Fitting a nanobody to a carrier domain-containing protein

The target is a carrier domain-containing protein from Eubacteriales, or possibly one domain of it: MTVSNKSIEDKLDRVFTEKFGCSADKVEMMREHRFLSSEIGFSAANLLELFIEVEKEFGIIFSKDEILSTQFDDYTELVEGINKKLGGE

The starting binder is a nanobody: QVQLQESGGGLVQAGGSLRLSCAASGSIAGAERLGWYRQAPGKQREFVAISLEELIAYAGSVKGRFTISRDNAKNTVYLQMNSLEPEDTAVYYCNVRIETREYWGQGTQVTVSA

A model of the two together, with the target as the first chain:
Amino acid sequence: MTVSNKSIEDKLDRVFTEKFGCSADKVEMMREHRFLSSEIGFSAANLLELFIEVEKEFGIIFSKDEILSTQFDDYTELVEGINKKLGGE
Amino acid sequence: QVQLQESGGGLVQAGGSLRLSCAASGSIAGAERLGWYRQAPGKQREFVAISLEELIAYAGSVKGRFTISRDNAKNTVYLQMNSLEPEDTAVYYCNVRIETREYWGQGTQVTVSA
Repeated sequence: MTVSNKSIEDKLDRVFTEKFGCSADKVEMMREHRFLSSEIGFSAANLLELFIEVEKEFGIIFSKDEILSTQFDDYTELVEGINKKLGGE
Repeated sequence: QVQLQESGGGLVQAGGSLRLSCAASGSIAGAERLGWYRQAPGKQREFVAISLEELIAYAGSVKGRFTISRDNAKNTVYLQMNSLEPEDTAVYYCNVRIETREYWGQGTQVTVSA
């Protein structure tokens, strides 16, 4: 049984607030804008940092292709990707 | 199979500099991801600097002071550490990821005195 998306979202939101210093408003905006968008303002280096922190937080591994693609530049896609990796997919 | 050996650690006064080297027994030119981690006594290991292709990420506490680099001809990864602080005291580990395999060095001690 994998963890719920709600549980993943709660942990991910804490990564944003605790590790990246994002305000609650900015984390809310992430549901509607890609991380690399001007609205959120992450750089490619910030996105790499995010993957490193997510790997640590959830005990999962992202491949080079997953990190360098835009597949997980989206909050919902990232949550689903984390869930999938925790389920052993 | 890759074996990693760190060197360059030691005792240094606050404000000083050290350059760590990580020599690999095999080619690191194909490494997907390489970098440095550190672990202070009683704390979890934390990333310091990670290089993936042309992207480089640094931990916030070292940004602007530390620089990761590589020399593929010498099969070596470096960490230049400037403006060292007592809080930088830790064992520093080299890490290389090739495909799904992770390789770690044995670590080198860095001690920064006030």

The site is largely helical, running from target Ala44 to Leu68, with a loop at Ile61 to Ser63. The binder's CDR2 covers hydrophobic target residues including Leu48, Ile52 and Leu68. Binder Arg33 and Arg97 form salt bridges with target Glu55, and binder Glu53 forms one with target Lys64.

Every structure and outcome here is computed, and none is measured. Numbering is sequential along each chain and follows no antibody scheme. Mutations are always in the binder, and each mutant is built from the best design so far, called the parent.

Problem: What happens with I50L and L55M in CDR2?

Solution: Predicted affinity falls sharply. The parent's Ile50 rests on target Ile52, and its Leu55 on target Ala44. Both replacements stay hydrophobic, but the mutant cannot be placed reliably, so contacts offer no explanation.

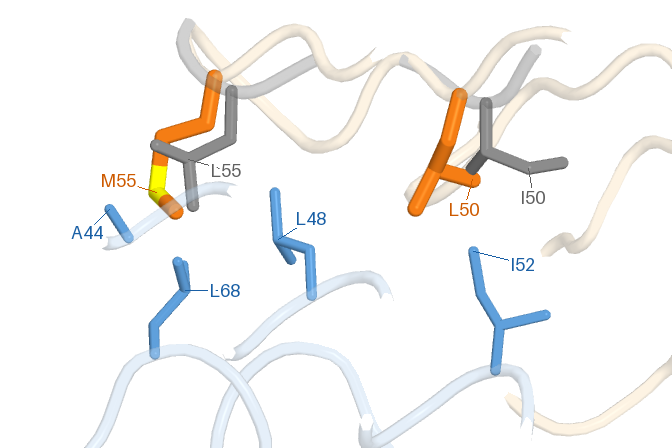
I50L and L55M, with old side chains gray and new ones orange, near target Ala44, Leu48 and Ile52 in blue. Each close-up shows one of several predicted models, with close polar atoms joined by dashes; the description keeps to bonds found in a majority of the models.

Problem: How do I56W in CDR2 and R97N in CDR3 fare?

Solution: The mutant scores far below the parent, with no dependable pose. Asparagine cannot keep the salt bridge to target Glu55, while tryptophan adds bulk where isoleucine only grazed target Ala45 and Leu48. Either could contribute.

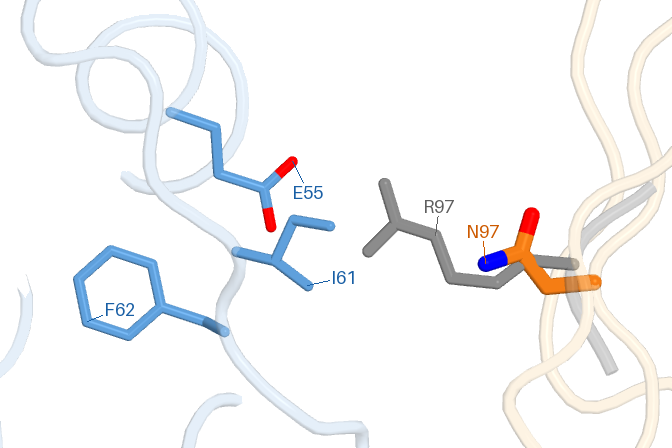
R97N, overlaid on the parent's pose, near target Glu55 and Ile61.

Problem: What about I50L with E53N?

Solution: This pair comes out far behind in the prediction, and its placement is uncertain. Neutral asparagine gives up the charge that paired with target Lys64, and leucine changes the shape facing target Ile52.

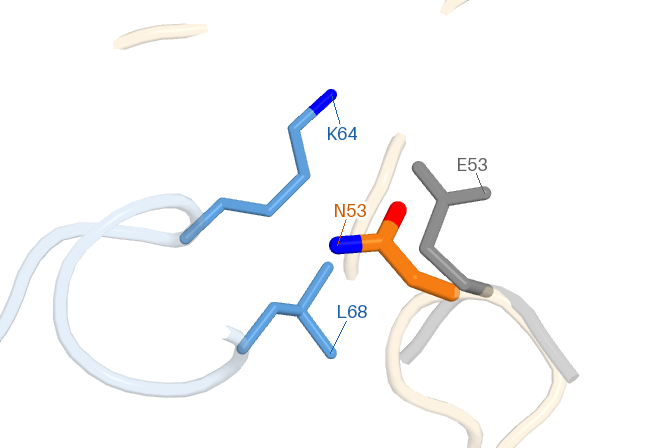
E53N, overlaid on the parent's pose, near target Lys64 and Leu68.

Problem: What follows from E32W, L52V and R97V, one in each CDR?

Solution: Predicted affinity rises, and this becomes the parent. Binder Trp32 lies against target Ser63, Lys64 and Ile67, where glutamate met only Lys64. Binder Val52 keeps target Leu48 and Leu68 but releases Lys64 and Ile67. Binder Val97 trades the salt bridge for packing on target Ile61. Added hydrophobic contact plausibly helps, though no single mutation can be credited.

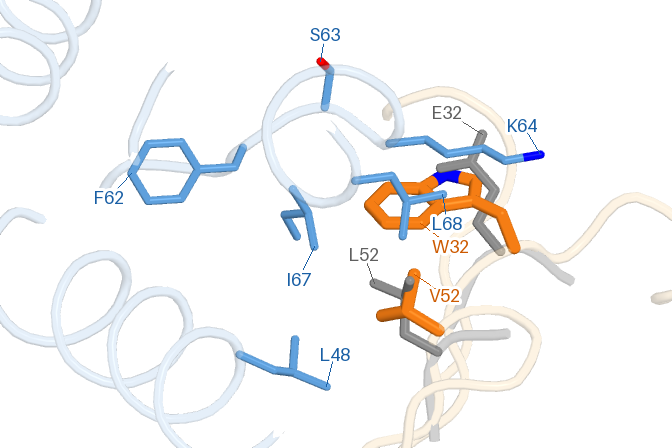
L52V and E32W near target Leu48, Ser63, Lys64, Ile67 and Leu68.

Problem: Where do R33Y and Y58D leave the design?

Solution: It scores far below the parent and has no reliable pose. Tyrosine removes the remaining salt bridge to target Glu55, and aspartate puts a negative charge near target Glu49, which may repel it.

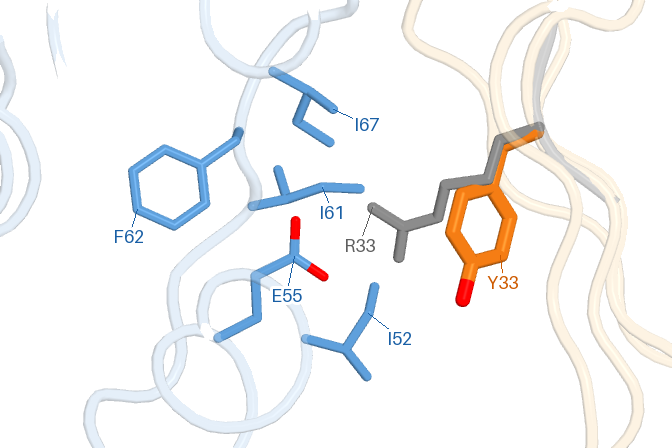
R33Y, overlaid on the parent's pose, near target Ile52 and Glu55.

Problem: How do L55G, Y58I and E102R perform together?

Solution: The mutant is predicted to bind much more weakly. Glycine removes the side chain touching target Ala44 and Leu48 and may loosen CDR2. Arginine might seem suited to nearby target Glu55, but no trustworthy pose shows them pairing.

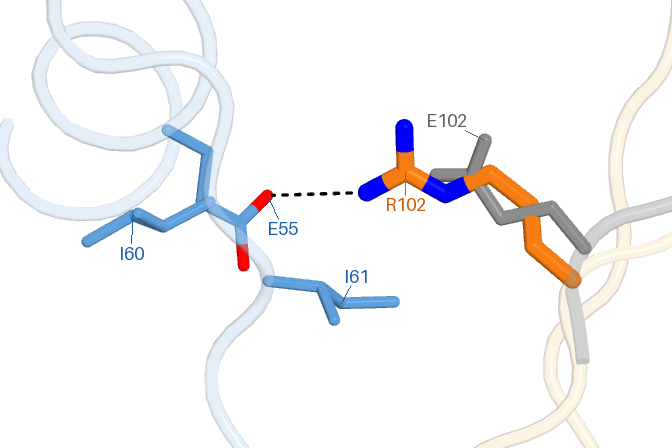
E102R near target Glu55 and Ile61.

Problem: What is the effect of W32E, Y58N and E102Y?

Solution: Predicted affinity falls. Binder Tyr102 gains a hydrogen bond to target Glu55, and binder position 58 stays marginal. Binder Glu32, however, loses target Ser63 and Ile67, which may outweigh the gain.

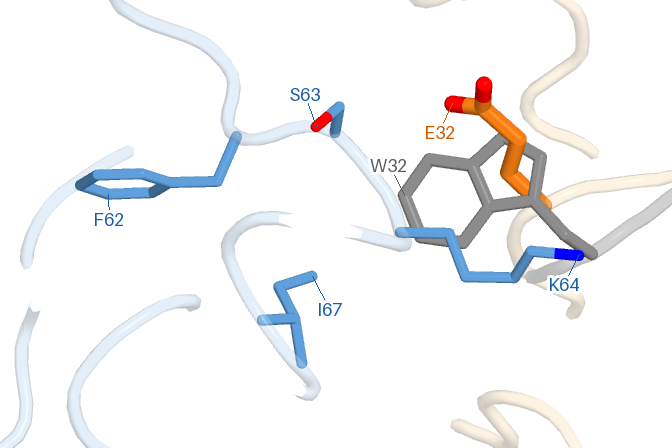
W32E near target Ser63, Lys64 and Ile67.

Problem: And L55K with T100N?

Solution: The mutant scores below the parent. Lysine loses leucine's packing against target Ala44 and Leu48, suggesting that a charged side chain suits this nonpolar patch poorly. Binder position 100 only brushes the target either way.

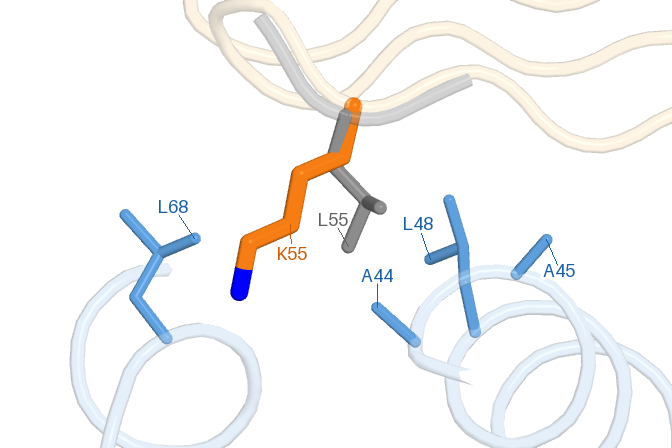
L55K near target Ala44, Leu48 and Leu68.

Problem: What do R33P, I50M and L55R do?

Solution: Predicted affinity drops steeply, and no clear pose emerges. Proline removes the charge facing target Glu55, methionine alters the side chain meeting target Leu48 and Ile52, and arginine brings charge to a nonpolar patch. Their effects cannot be separated.

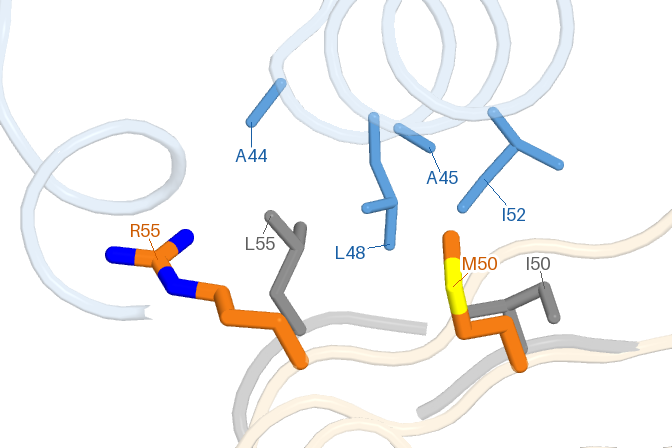
L55R and I50M, overlaid on the parent's pose, near target Ala44, Leu48 and Ile52.

Problem: How does W32E combine with V52Y?

Solution: The mutant comes out far behind in the prediction, without a settled pose. Tryptophan's broad surface is gone, and tyrosine may be too large for valine's place against target Leu48 and Leu68.

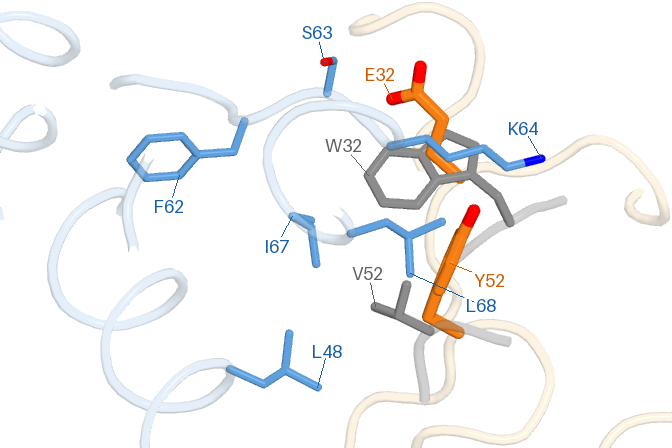
V52Y and W32E near target Leu48, Lys64, Ile67 and Leu68.

Problem: What comes of V52I, V97I and T100S?

Solution: The mutant is predicted to bind more weakly. Binder Ile52 adds contact with target Ile67, but binder Ile97 only skims target Ile61 and the serine makes no lasting contact. Packing on target Ala45 and Leu68 also thins, so small shape changes may shift the fit.

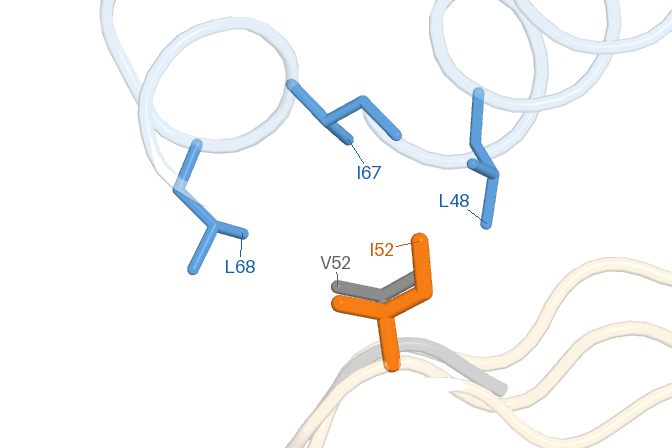
V52I near target Leu48, Ile67 and Leu68.

Problem: How do E53D, A57Q and Y58R compare with the parent?

Solution: They score far below it. The shorter aspartate keeps the salt bridge to target Lys64 but loses packing there and on Leu68. Glutamine hydrogen-bonds to target Glu49 while leaving Leu48, and arginine finds no steady partner. The polar gain apparently does not repay the lost packing.

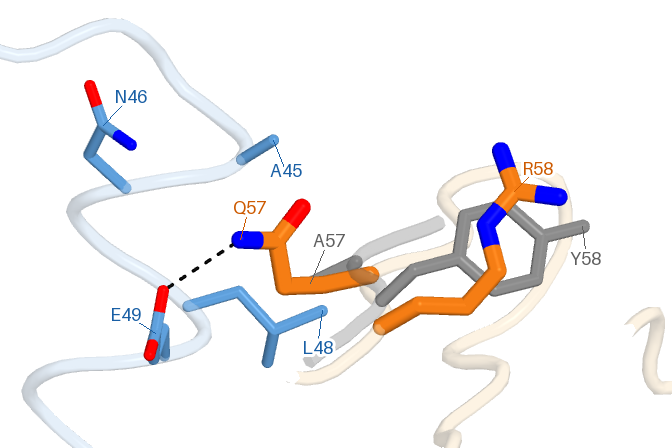
A57Q and Y58R near target Ala45, Leu48 and Glu49.

Problem: What happens with Y58I and E102Q?

Solution: The mutant comes out ahead in the prediction and becomes the parent. Glutamine keeps the contact with target Ile61 while removing a negative charge near target Glu55, and framework Gln44 now meets target Lys56. Binder position 58 still hardly touches target Glu49, so relieved repulsion is a likely explanation, though not an isolated one.

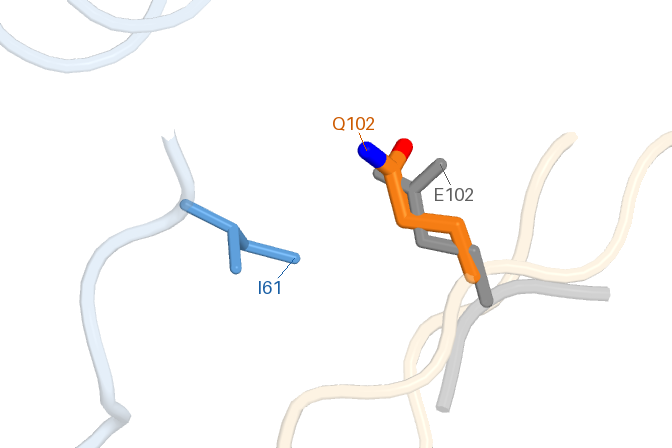
E102Q near target Ile61.

Problem: What about R33F with A57V?

Solution: Predicted affinity falls a long way, leaving the pose uncertain. Phenylalanine cannot replace arginine's salt bridge to target Glu55, and valine may crowd the spot where alanine meets target Leu48.

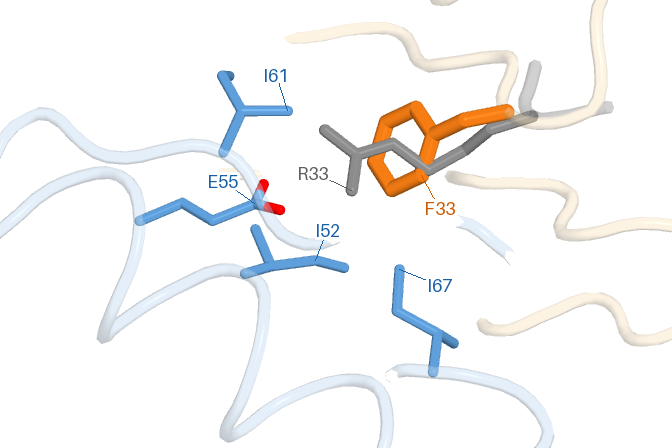
R33F near target Ile52 and Glu55.

Problem: How do R33Y and I50E fare?

Solution: The mutant scores far below the parent and cannot be positioned with confidence. It sacrifices the charge paired with target Glu55 and puts a carboxylate by target Leu48 and Ile52, where burial is probably costly.

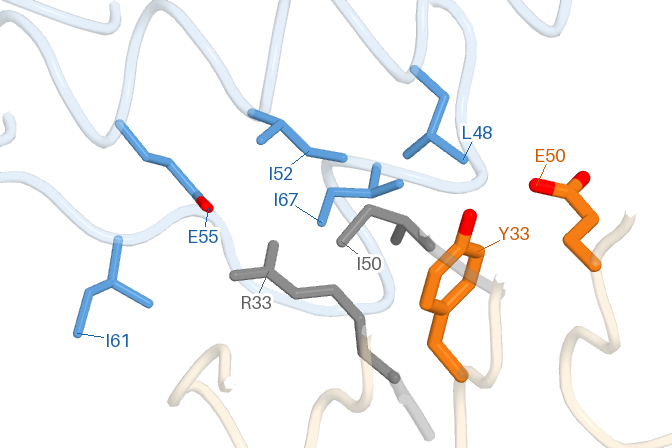
R33Y and I50E near target Leu48, Ile52 and Glu55.

Problem: What results from E53A, L55F and I56T?

Solution: Weaker binding is predicted. Alanine loses the salt bridge to target Lys64, while phenylalanine keeps target Ala44 but exchanges Ala45 and Leu48 for Leu68. Either change could matter, whereas the threonine stays peripheral.

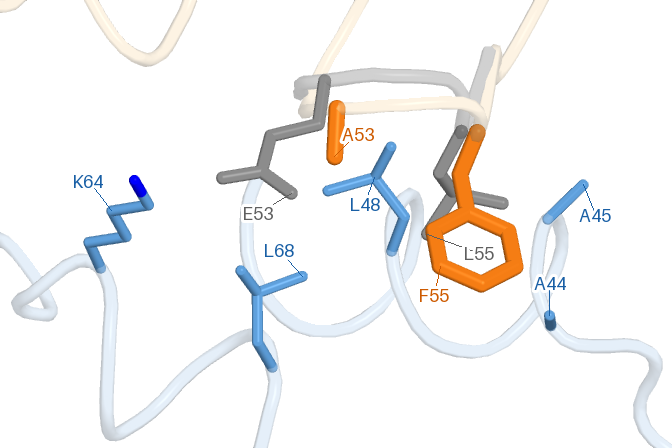
L55F and E53A near target Ala44, Leu48, Lys64 and Leu68.

Problem: Where do W32D, I56S and I58Y lead?

Solution: The mutant comes out behind in the prediction. Aspartate gains a hydrogen bond to the backbone of target Lys64 but loses Ile67, and framework contacts with target Lys56 disappear. The other two positions remain marginal, which hints that tryptophan's hydrophobic reach matters.

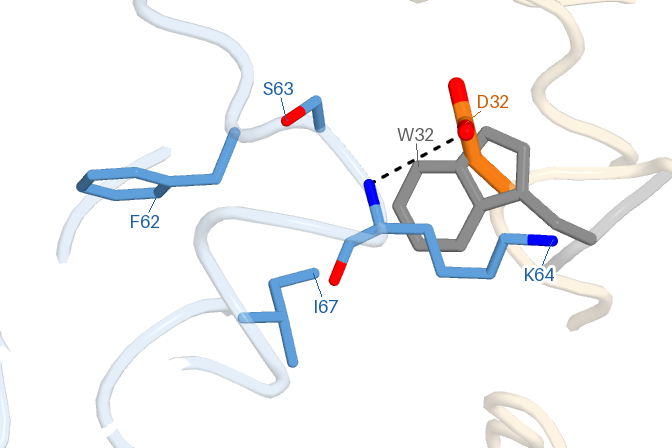
W32D near target Ser63, Lys64 and Ile67.

Problem: What is the effect of A31I and L55I?

Solution: The mutant is predicted to bind more tightly and becomes the parent. Binder position 31 makes no steady contact before or after, and binder Ile55 keeps target Ala44 and Leu48 while losing Ala45. Elsewhere, binder Thr100 settles against target Ile61 and Ser63, but other packing is lost, so the contacts do not clearly explain the gain.

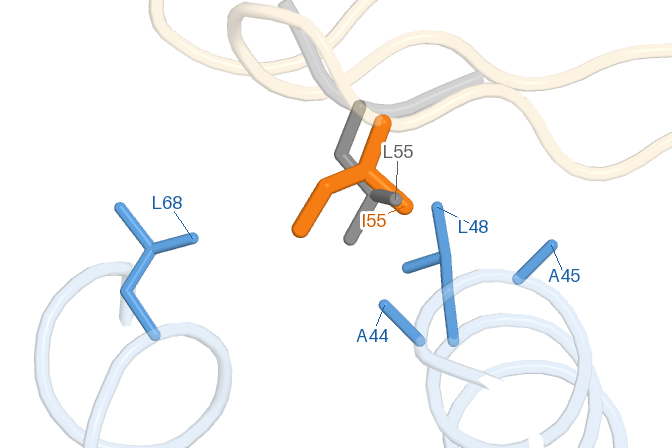
L55I near target Ala44, Ala45 and Leu48.

Problem: How does R33Y combine with A57R?

Solution: Predicted affinity falls sharply, with no credible pose. The positive partner for target Glu55 is again removed, and arginine may not fit alanine's place against target Leu48 and Glu49.

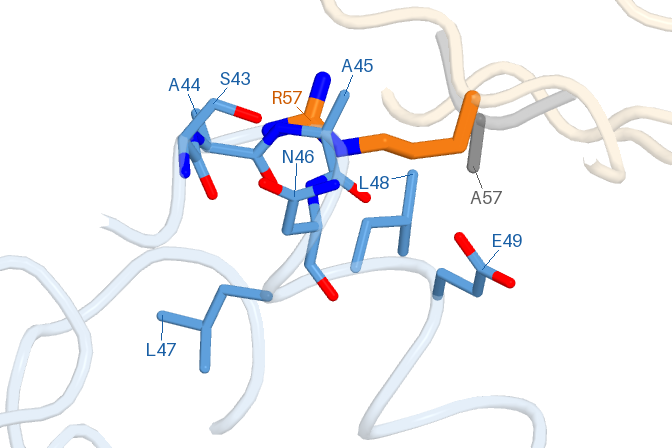
A57R, overlaid on the parent's pose, near target Ala45, Leu48 and Glu49.

The best design carries A31I, E32W, L52V, L55I, Y58I, R97V and E102Q, and scores far above the start with a confidently predicted interface: QVQLQESGGGLVQAGGSLRLSCAASGSIAGIWRLGWYRQAPGKQREFVAISVEEIIAIAGSVKGRFTISRDNAKNTVYLQMNSLEPEDTAVYYCNVVIETRQYWGQGTQVTVSA

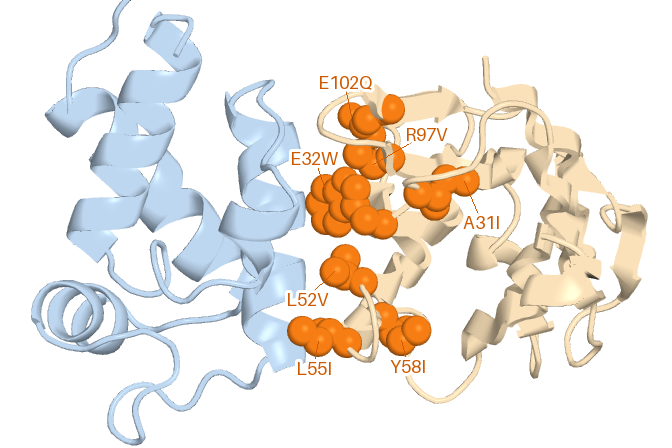
The final complex, with the target pale blue, the binder pale orange and side chains that differ from the start as orange spheres.

The predictions favor a hydrophobic binding surface flanked by matched charges. On the binder, that means tryptophan at 32 over target Ser63, Lys64 and Ile67, and branched aliphatic residues at 50, 52 and 55, with a small alanine at 57, around target Ala44, Leu48, Ile52 and Leu68. Binder Val97, Thr100 and neutral Gln102 cover target Ile61. Framework Phe47 adds packing around target Ile52, while framework Gln44 and Arg45 meet target Lys56.

They also favor keeping binder Arg33 opposite target Glu55 and binder Glu53 opposite target Lys64. They argue against acids at binder 32 or 102, charges at 50 or 55, extra bulk at 52 or 57, and trading packing for a hydrogen bond. Because every mutant combines mutations, each of these single-position preferences remains an inference.